The target was a polymerase nucleotidyl transferase domain-containing protein from Cyanobacteriota. Its binding site spanned helices, strands and loops, mixing charged, polar and hydrophobic side chains. The binder was an antibody Fv.

Target sequence: MLRWPEPHQVLRQVETWAAEQAARVPSLERVAVFGSYGRGQAGVGSDLDLLLIDAHASGSQQERLLLWPLERLPLSCDALVLTPAEHSALLAEGSRFAGELRRDVRWVWPRRS

Starting Fv: VH: QVQLQESGPGLVKPSETLSLTCTVSGMSVSHHNLHWVRQAPGKGLEWLGVILNNGNTIYNTPFTSRLTISVDTSKNQFSLKLSSVTAADTAVYYCARGTTKYINHWGQGTLVTVSS VL: EIVLTQSPDFQSVTPKEKVTITCRASQSVIILLHWYQQKPDQSPKLLIKHADVLESGIPSRFSGSGSGTDFTLTINSLEAEDAATYYCQQNVQGTATFGQGTKLEIK

Structure prediction before any mutation:
């Protein structure tokens, strides 16, 4: 409340959170930030935009989000939960949003060795 | 807390330039997508354009020749200029903040009347 | 350009009723369709994002559904304060468009 968290602290917390979720839910394949955090331009008041790739995701976005404890993250966040097939289809459409995802996505989990 | 407040003249003469400023608090204008939307009396919402946090602008097609959206980071403000106005430009003008997908914070709106 | 067409334009409703409003897109918007409520003399307020996710603080009587081109906003047990105009919105191609609006009035 007294201070807005530094962007690098937020990214480290997302990575830690993602690793914990992947241990709990083995079908989770990848986690990214996008938007201002993905571009490295986040600051005070920035939203935290997350993308989760879950091989077994099903149902509505509302139903998918129940599986993920996003409230443990340091900021209010906006998440999309997609299967690998849904993610590929989204990127193939050629929309401006797909273009922004290709440019702005920063994969924070899994870690590279 | 994020707040957006529109300001500017409520009356503009035909053929002149409509100029509005949005004053923002609780966030930095340089970190968000910033929108202008208008609503003619008794009508629906009409999106005018956005300035992205990288400074690029996207304008709704009918307005590309008349509309300028700009940001002043030192004052934490962004602005609208709409040239060559007619009575059809009479509307409530909203400034707003969005994400990459939707608009999630709106100003209170300010009525601008275009009349001789 | 993606055109959003809402139905109906206007509906007179009774409290406690289930109310359904539709939005049809001229091209697929995937799940990137959002709903706003605008009460008389107020600014719009985001209700639902990504077709079916409630914005924080929005009552659970509101729900959304759909994908592709056909989307629905439902109010399961209407309350008097839900009298408002409702808009759908997309910006998948970079320019945002709104539906023409659906006005709900209490009988």
């Amino acid at each position: 409340m007294l201070r807005w968290p530094e962007p690098h602290q937020v990214l480290r917390q997302v990575e830690t959170w993602a690793a914990e979720q992947a241990a709990r839910v083995p079908s989770l394949e990848r986690v990214a930030v996008f938007g201002s955090y993905g571009r490295g331009q986040a600051g005070v008041g920035s939203d935290l935009d997350l993308l989760l790739i879950d091989a077994h995701a099903s149902g509505s976005q509302q139903e998918r989000l129940l599986l993920w404890p996003l409230e443990r993250l340091p900021l209010s966040c906006d998440a999309l939960v997609l299967t690998p097939a849904e993610h590929s289809a989204l990127l193939a459409e050629g929309s401006r949003f797909a273009g922004e995802l290709r440019r702005d996505v920063r994969w924070v989990w899994p870690r590279r060795s | 807390q994020v707040q957006l407040q529109e300001s500017g003249p409520g009356l503009v003469k035909p053929s002149e330039t409509l100029s509005l400023t949005c004053t923002v608090s609780g966030m930095s204008v340089s970190h968000h997508n910033l929108h202008w939307v208008r609503q003619a009396p008794g009508k629906g919402l009409e999106w005018l354009g956005v300035i992205l946090n990288n400074g690029n602008t996207i304008y709704n097609t009918p307005f590309t020749s008349r509309l300028t959206i700009s940001v002043d980071t030192s004052k934490n403000q962004f602005s609208l200029k709409l040239s060559s106005v007619t009575a059809a430009d009479t509307a409530v003008y909203y400034c707003a903040r969005g994400t990459t997908k939707y608009i999630n914070h709106w100003g209170q709106g300010t009525l601008v009347t275009v009349s001789s | 350009e993606i055109v959003l067409t809402q139905s109906p334009d206007f509906q007179s409703v009774t409290p406690k009723e289930k109310v359904t409003i539709t939005c049809r897109a001229s091209q697929s918007v995937i799940i990137l369709l959002h709903w706003y409520q605008q009460k008389p003399d107020q600014s719009p307020k985001l209700l639902i994002k990504h077709a079916d996710v409630l914005e924080s603080g929005i009552p659970s009587r509101f729900s959304g559904s759909g994908s592709g081109t056909d989307f629905t906003l439902t109010i399961n047990s209407l309350e008097a304060e839900d009298a408002a105009t409702y808009y759908c919105q997309q910006n998948v191609q970079g320019t945002a468009t709104f539906g023409q609006g659906t006005k709900l009035e209490i009988k």

All structures and outcomes described here were computed, and none was measured. Numbering is sequential along each chain, and residues without a heavy-chain or light-chain label belong to the target.

## Candidate 1

The first candidate carried heavy-chain I58E + Y102R. In the starting design, the isoleucine rested against Arg96, while the tyrosine packed against Asp78 and hydrogen-bonded to it. The pair was predicted to strengthen binding and became the running best. The new arginine formed a salt bridge with Asp78, whereas the glutamate only grazed Arg96, although later models showed a salt bridge there too. Complementary charge probably helped, but neither change was tested alone.

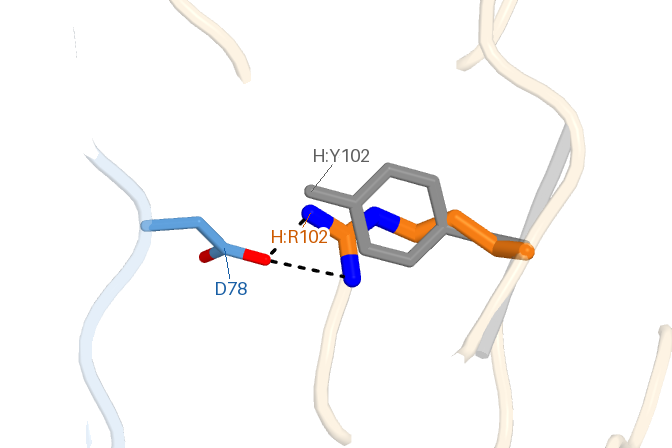
Heavy-chain Y102R beside Asp78, with the old side chain gray, the new one orange and target residues blue. Only one of the repeated predictions is pictured each time, with dashes for its possible hydrogen bonds; the text follows the consensus of the predictions, so the two can differ.

## Candidate 2

Light-chain K49N replaced a framework lysine that formed a salt bridge with Asp78. The computed verdict was a severely impaired binder. No reliable pose emerged, so the new contacts could not be assessed. A short, neutral asparagine presumably could not supply the lysine's reach or charge.

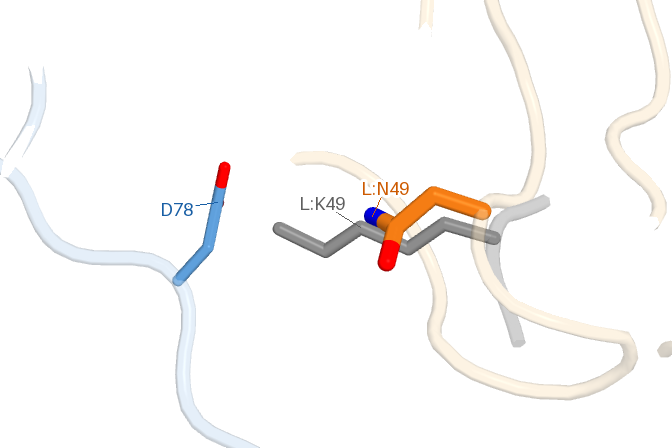
Light-chain K49N, shown with target Asp78.

## Candidate 3

Heavy-chain K101T altered a CDR-H3 lysine that paired with Asp78 and lay against Phe97. Following this change, the Fv was predicted to bind more strongly, and it became the running best. Threonine kept the Phe97 contact without the salt bridge, while CDR-H1 traded contacts at Gly43 and Gly45 for new ones at Arg39 and Gln41. With two other basic residues already serving Asp78, a compact, neutral side chain may have fitted better beside the aromatic ring.

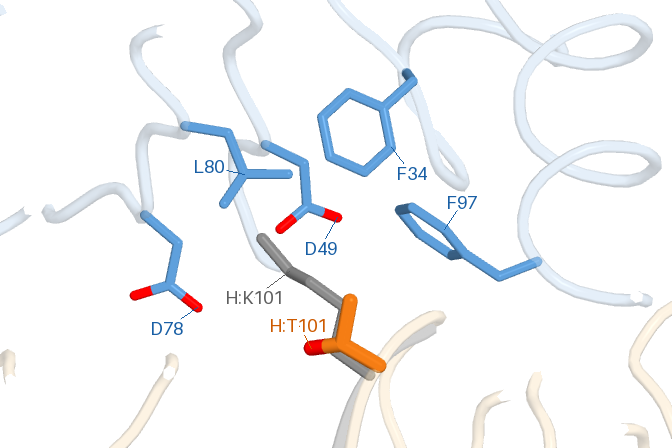
Heavy-chain K101T among target Phe34, Asp49, Asp78, Leu80 and Phe97.

## Candidate 4

Heavy-chain E58H + light-chain Q93N replaced a glutamate salt-bridged to Arg96 and a glutamine resting on Ser95. Introducing both lowered predicted binding sharply. Histidine hydrogen-bonded to Arg96, asparagine only brushed Arg96 and Phe97, and the CDR-H1 contacts largely reverted. Losing the charge pair or shortening the glutamine could each have contributed.

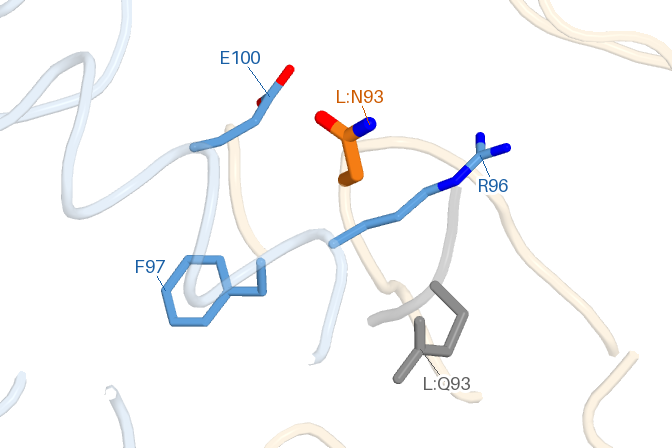
Light-chain Q93N near target Arg96, Phe97 and Glu100, with the old binder overlaid on the new pose.

## Candidate 5

Light-chain D52L + G94A changed two loops. The aspartate contacted Ser60 and Gln61 and hydrogen-bonded to the backbone of Gln61 and Gln62, while the glycine backbone bonded to Arg96. The modelled effect was much weaker binding. Leucine merely packed against Gln62, and alanine scarcely reached Arg96. The heavy chain gained bonds to Glu100 and Arg96 but lost those to Asp47. Leucine's side chain cannot accept hydrogen bonds, and alanine restricts the backbone more than glycine, so either might have been responsible.

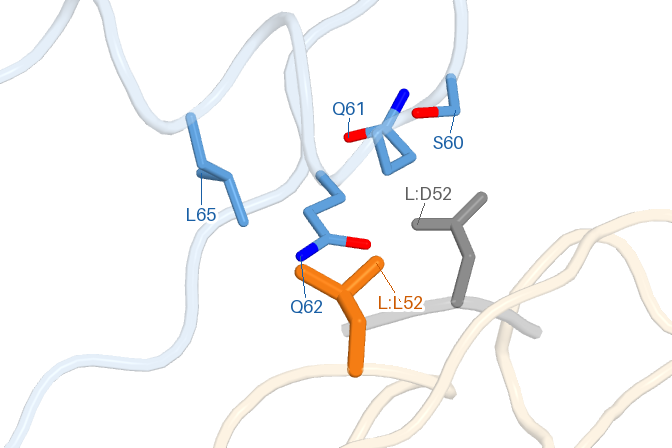
Light-chain D52L with target Ser60, Gln61, Gln62 and Leu65.

## Candidate 6

Heavy-chain N33H replaced a CDR-H1 asparagine in marginal contact with Glu100. It yielded a binder expected to grip about as firmly as the running best, and was not kept. Histidine hydrogen-bonded to Glu100, while light-chain Val53 lost contact with Gln62. The new bond may have done little more than repay the cost of displacing water.

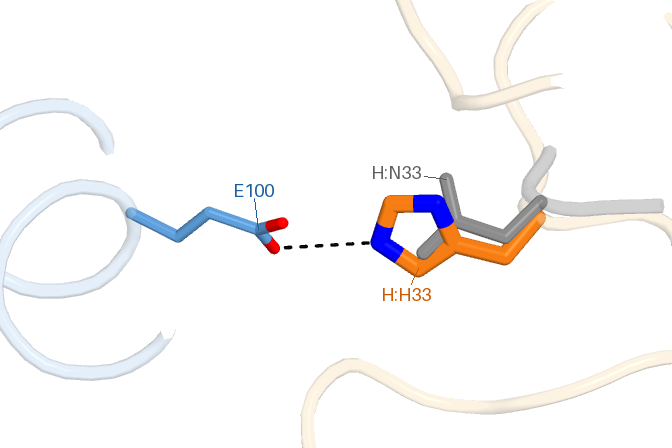
Heavy-chain N33H beside target Glu100.

## Candidate 7

Light-chain H50S removed a CDR-L2 ring that lay against Leu80. In the computational screen, it was predicted to weaken binding. Serine made only a glancing contact with Gln61, and heavy-chain His31 lost a hydrogen bond to Gln41. The small side chain probably left the hydrophobic Leu80 less well covered.

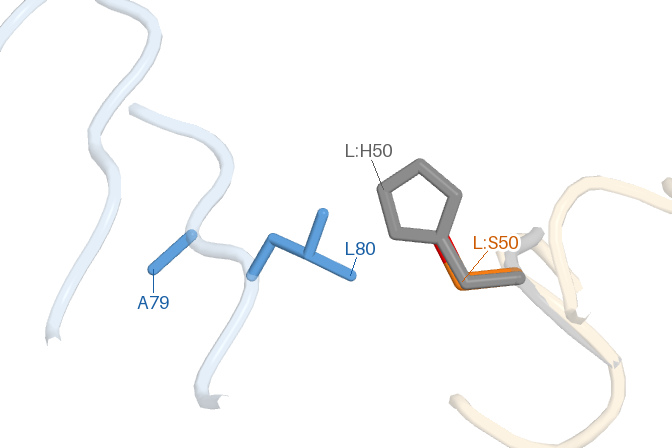
Light-chain H50S with target Ala79 and Leu80.

## Candidate 8

Heavy-chain M27F exchanged a methionine that skimmed Val44 and Gly45. The predicted verdict was a roughly equivalent binder, and the running best stood. Phenylalanine touched the same residues just as lightly, suggesting that this position was too peripheral for a ring to add useful packing.

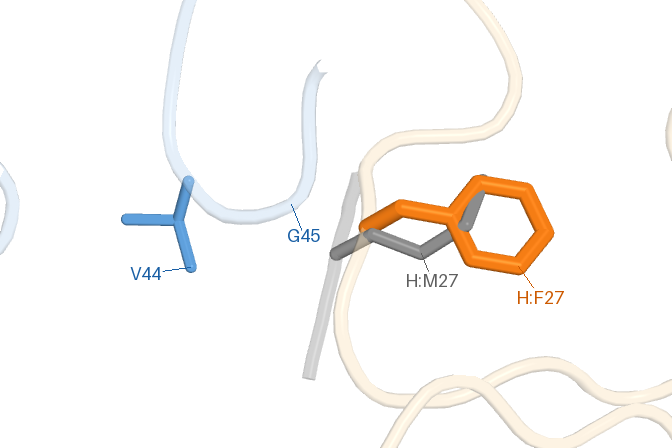
Heavy-chain M27F near target Val44 and Gly45.

## Candidate 9

Heavy-chain G26F enlarged the neighbouring glycine, which also hardly met Val44 and Gly45. Following the change, modelled binding was about as strong as before, and glycine was retained. The contacts remained faint, so the added bulk apparently lay outside the interface.

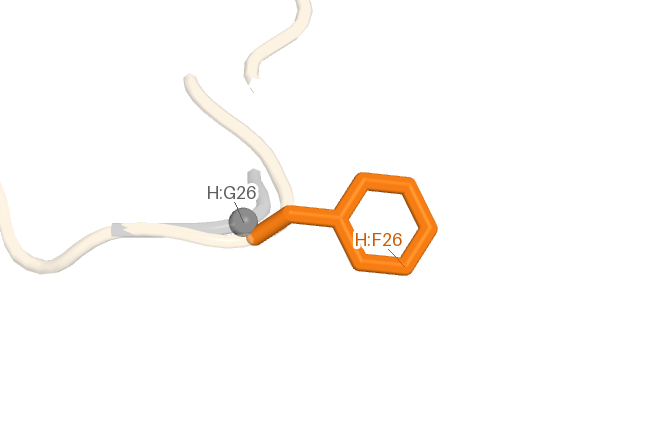
Heavy-chain G26F, with no target residue close enough to be drawn.

## Candidate 10

Light-chain I31Q + Q93H replaced residues packed against Gln61 and Ser95, respectively. Introducing them was predicted to lower binding. The new glutamine kept the Gln61 packing and added a hydrogen bond, but histidine made little contact with Ser95, and light-chain Leu54 lost its backbone bond to Gln62. These losses may have outweighed the gain, though the two changes could not be separated.

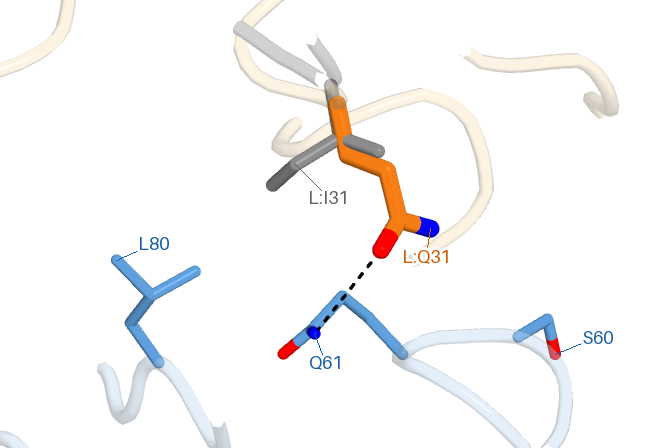
Light-chain I31Q with target Ser60, Gln61 and Leu80.

## Candidate 11

Heavy-chain E58R + light-chain L32N changed the glutamate paired with Arg96 and a leucine lying against Phe97. The expected effect was far weaker binding. The Fv could not be placed with confidence, leaving no contacts to interpret. Repulsion from Arg96 and loss of hydrophobic cover on Phe97 were both plausible causes.

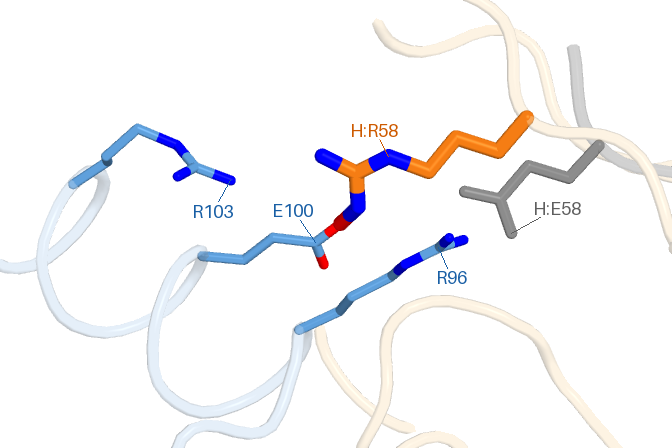
Heavy-chain E58R, shown with target Arg96, Glu100 and Arg103.

## Candidate 12

Heavy-chain H31F + R102S replaced a histidine that bonded to Gln41 and, through its backbone, to Arg39, along with the arginine paired with Asp78. This yielded a binder predicted to grip less firmly than the running best. Phenylalanine packed against Gln41 and Gly43, serine found no lasting partner, and CDR-H3 lost its bonds to Asp47. The loss of polar interactions at either position might have accounted for the decline.

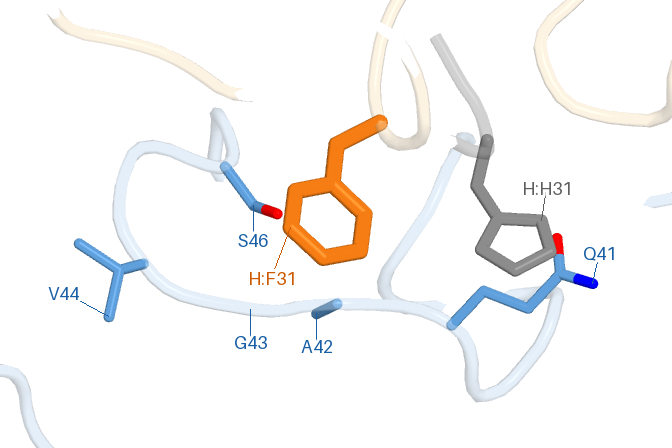
Heavy-chain H31F beside target Gln41, Ala42, Gly43, Val44 and Ser46.

## Candidate 13

Heavy-chain T100R + light-chain K49Y altered a threonine nestled against Phe97 and Glu100, and the lysine bridged to Asp78. In the screen, the pair was predicted to weaken binding greatly. The pose shifted, with arginine reaching Phe34 and Gly35 and pairing with Glu100, but also approaching the like-charged Arg39. Tyrosine held no stable contact. Losing the lysine may have sufficed, as in candidate 2, so the arginine's own effect remained uncertain.

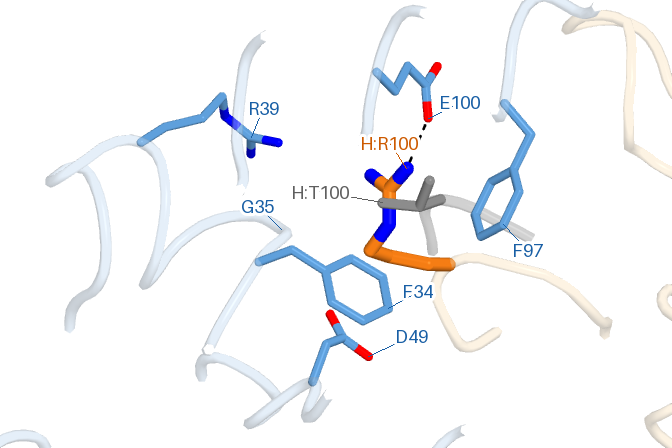
Heavy-chain T100R among target Phe34, Gly35, Arg39, Asp49, Phe97 and Glu100.

## Candidate 14

Light-chain V92E changed a CDR-L3 valine whose backbone hydrogen-bonded to that of Arg96 and Phe97. The computed verdict was an impaired binder. Glutamate packed against both residues and bonded to their backbone through its side chain instead, while heavy-chain contacts with Arg39 disappeared. Partly burying a charge was probably a poor exchange for the main-chain pairing.

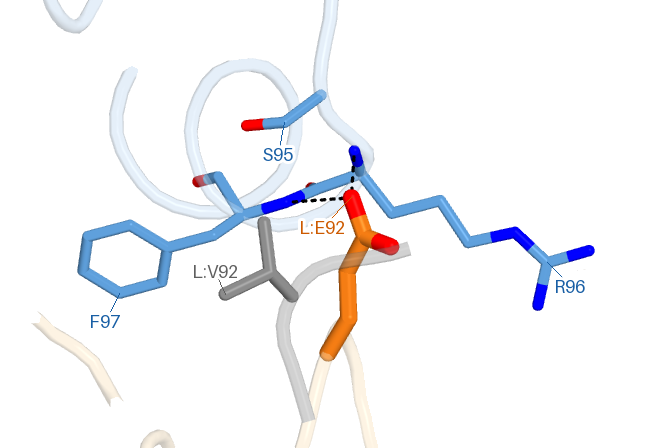
Light-chain V92E with target Ser95, Arg96 and Phe97.

## Candidate 15

Heavy-chain T100S + light-chain I30S replaced the threonine against Phe97 and Glu100 and an isoleucine touching Glu93. Following these changes, the Fv was predicted to bind more strongly, and both were kept. Heavy-chain Ser100 retained the Phe97 packing and hydrogen-bonded to Glu100, whereas light-chain Ser30 made no persistent contact. Either the new bond or the removal of a hydrophobic group beside Glu93 could have helped.

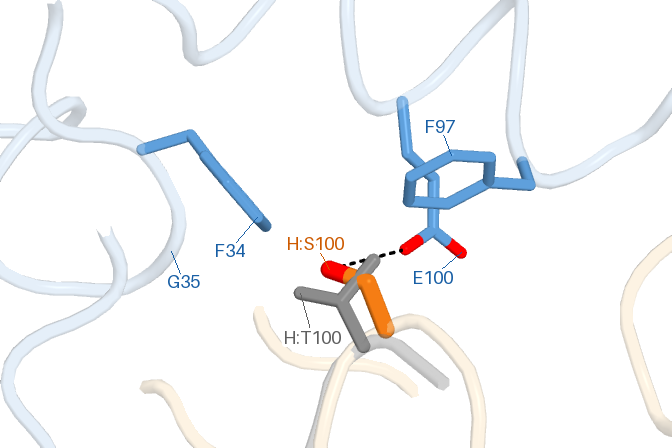
Heavy-chain T100S with target Phe34, Gly35, Phe97 and Glu100.

## Final design and target preferences

Candidate 15 was the best overall, combining heavy-chain I58E + T100S + K101T + Y102R with light-chain I30S. Its interface was modelled with confidence, and its predicted binding far exceeded that of the starting design.

Final Fv: VH: QVQLQESGPGLVKPSETLSLTCTVSGMSVSHHNLHWVRQAPGKGLEWLGVILNNGNTEYNTPFTSRLTISVDTSKNQFSLKLSSVTAADTAVYYCARGTSTRINHWGQGTLVTVSS VL: EIVLTQSPDFQSVTPKEKVTITCRASQSVSILLHWYQQKPDQSPKLLIKHADVLESGIPSRFSGSGSGTDFTLTINSLEAEDAATYYCQQNVQGTATFGQGTKLEIK

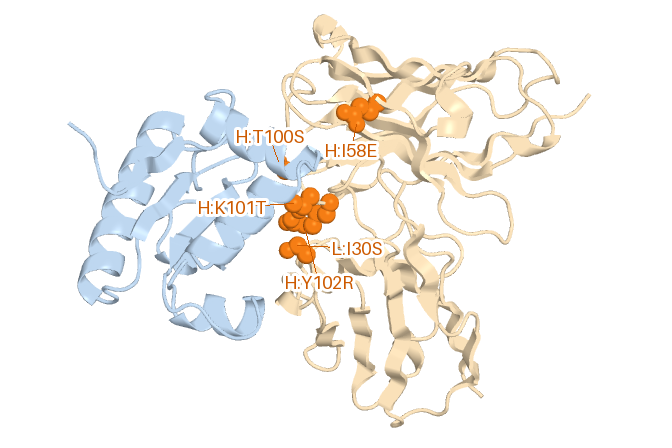
The final complex, with the target pale blue, the binder pale orange and side chains that differ from the start as orange spheres.

The predictions favored complementary charges: light-chain Lys49 and heavy-chain Arg102 at Asp78, heavy-chain Arg97 at Asp47, and heavy-chain Glu58 at Arg96. Of these, only the lysine was tested alone. They also favored small, neutral hydroxyl residues at heavy-chain positions 100 and 101 beside Phe97, and enough bulk at light-chain Leu32 and His50 to cover Phe97 and Leu80. Hydrogen bonds from light-chain Asp52, heavy-chain His31 and the CDR-L3 backbone completed the preferred interface.

The models argued against removing light-chain Lys49, shrinking light-chain His50 or placing an acid at light-chain position 92. Paired changes suggested, less firmly, avoiding a base at heavy-chain position 58 or a hydrophobic residue at light-chain position 52. Aromatic bulk at peripheral heavy-chain positions 26 and 27 brought no predicted benefit.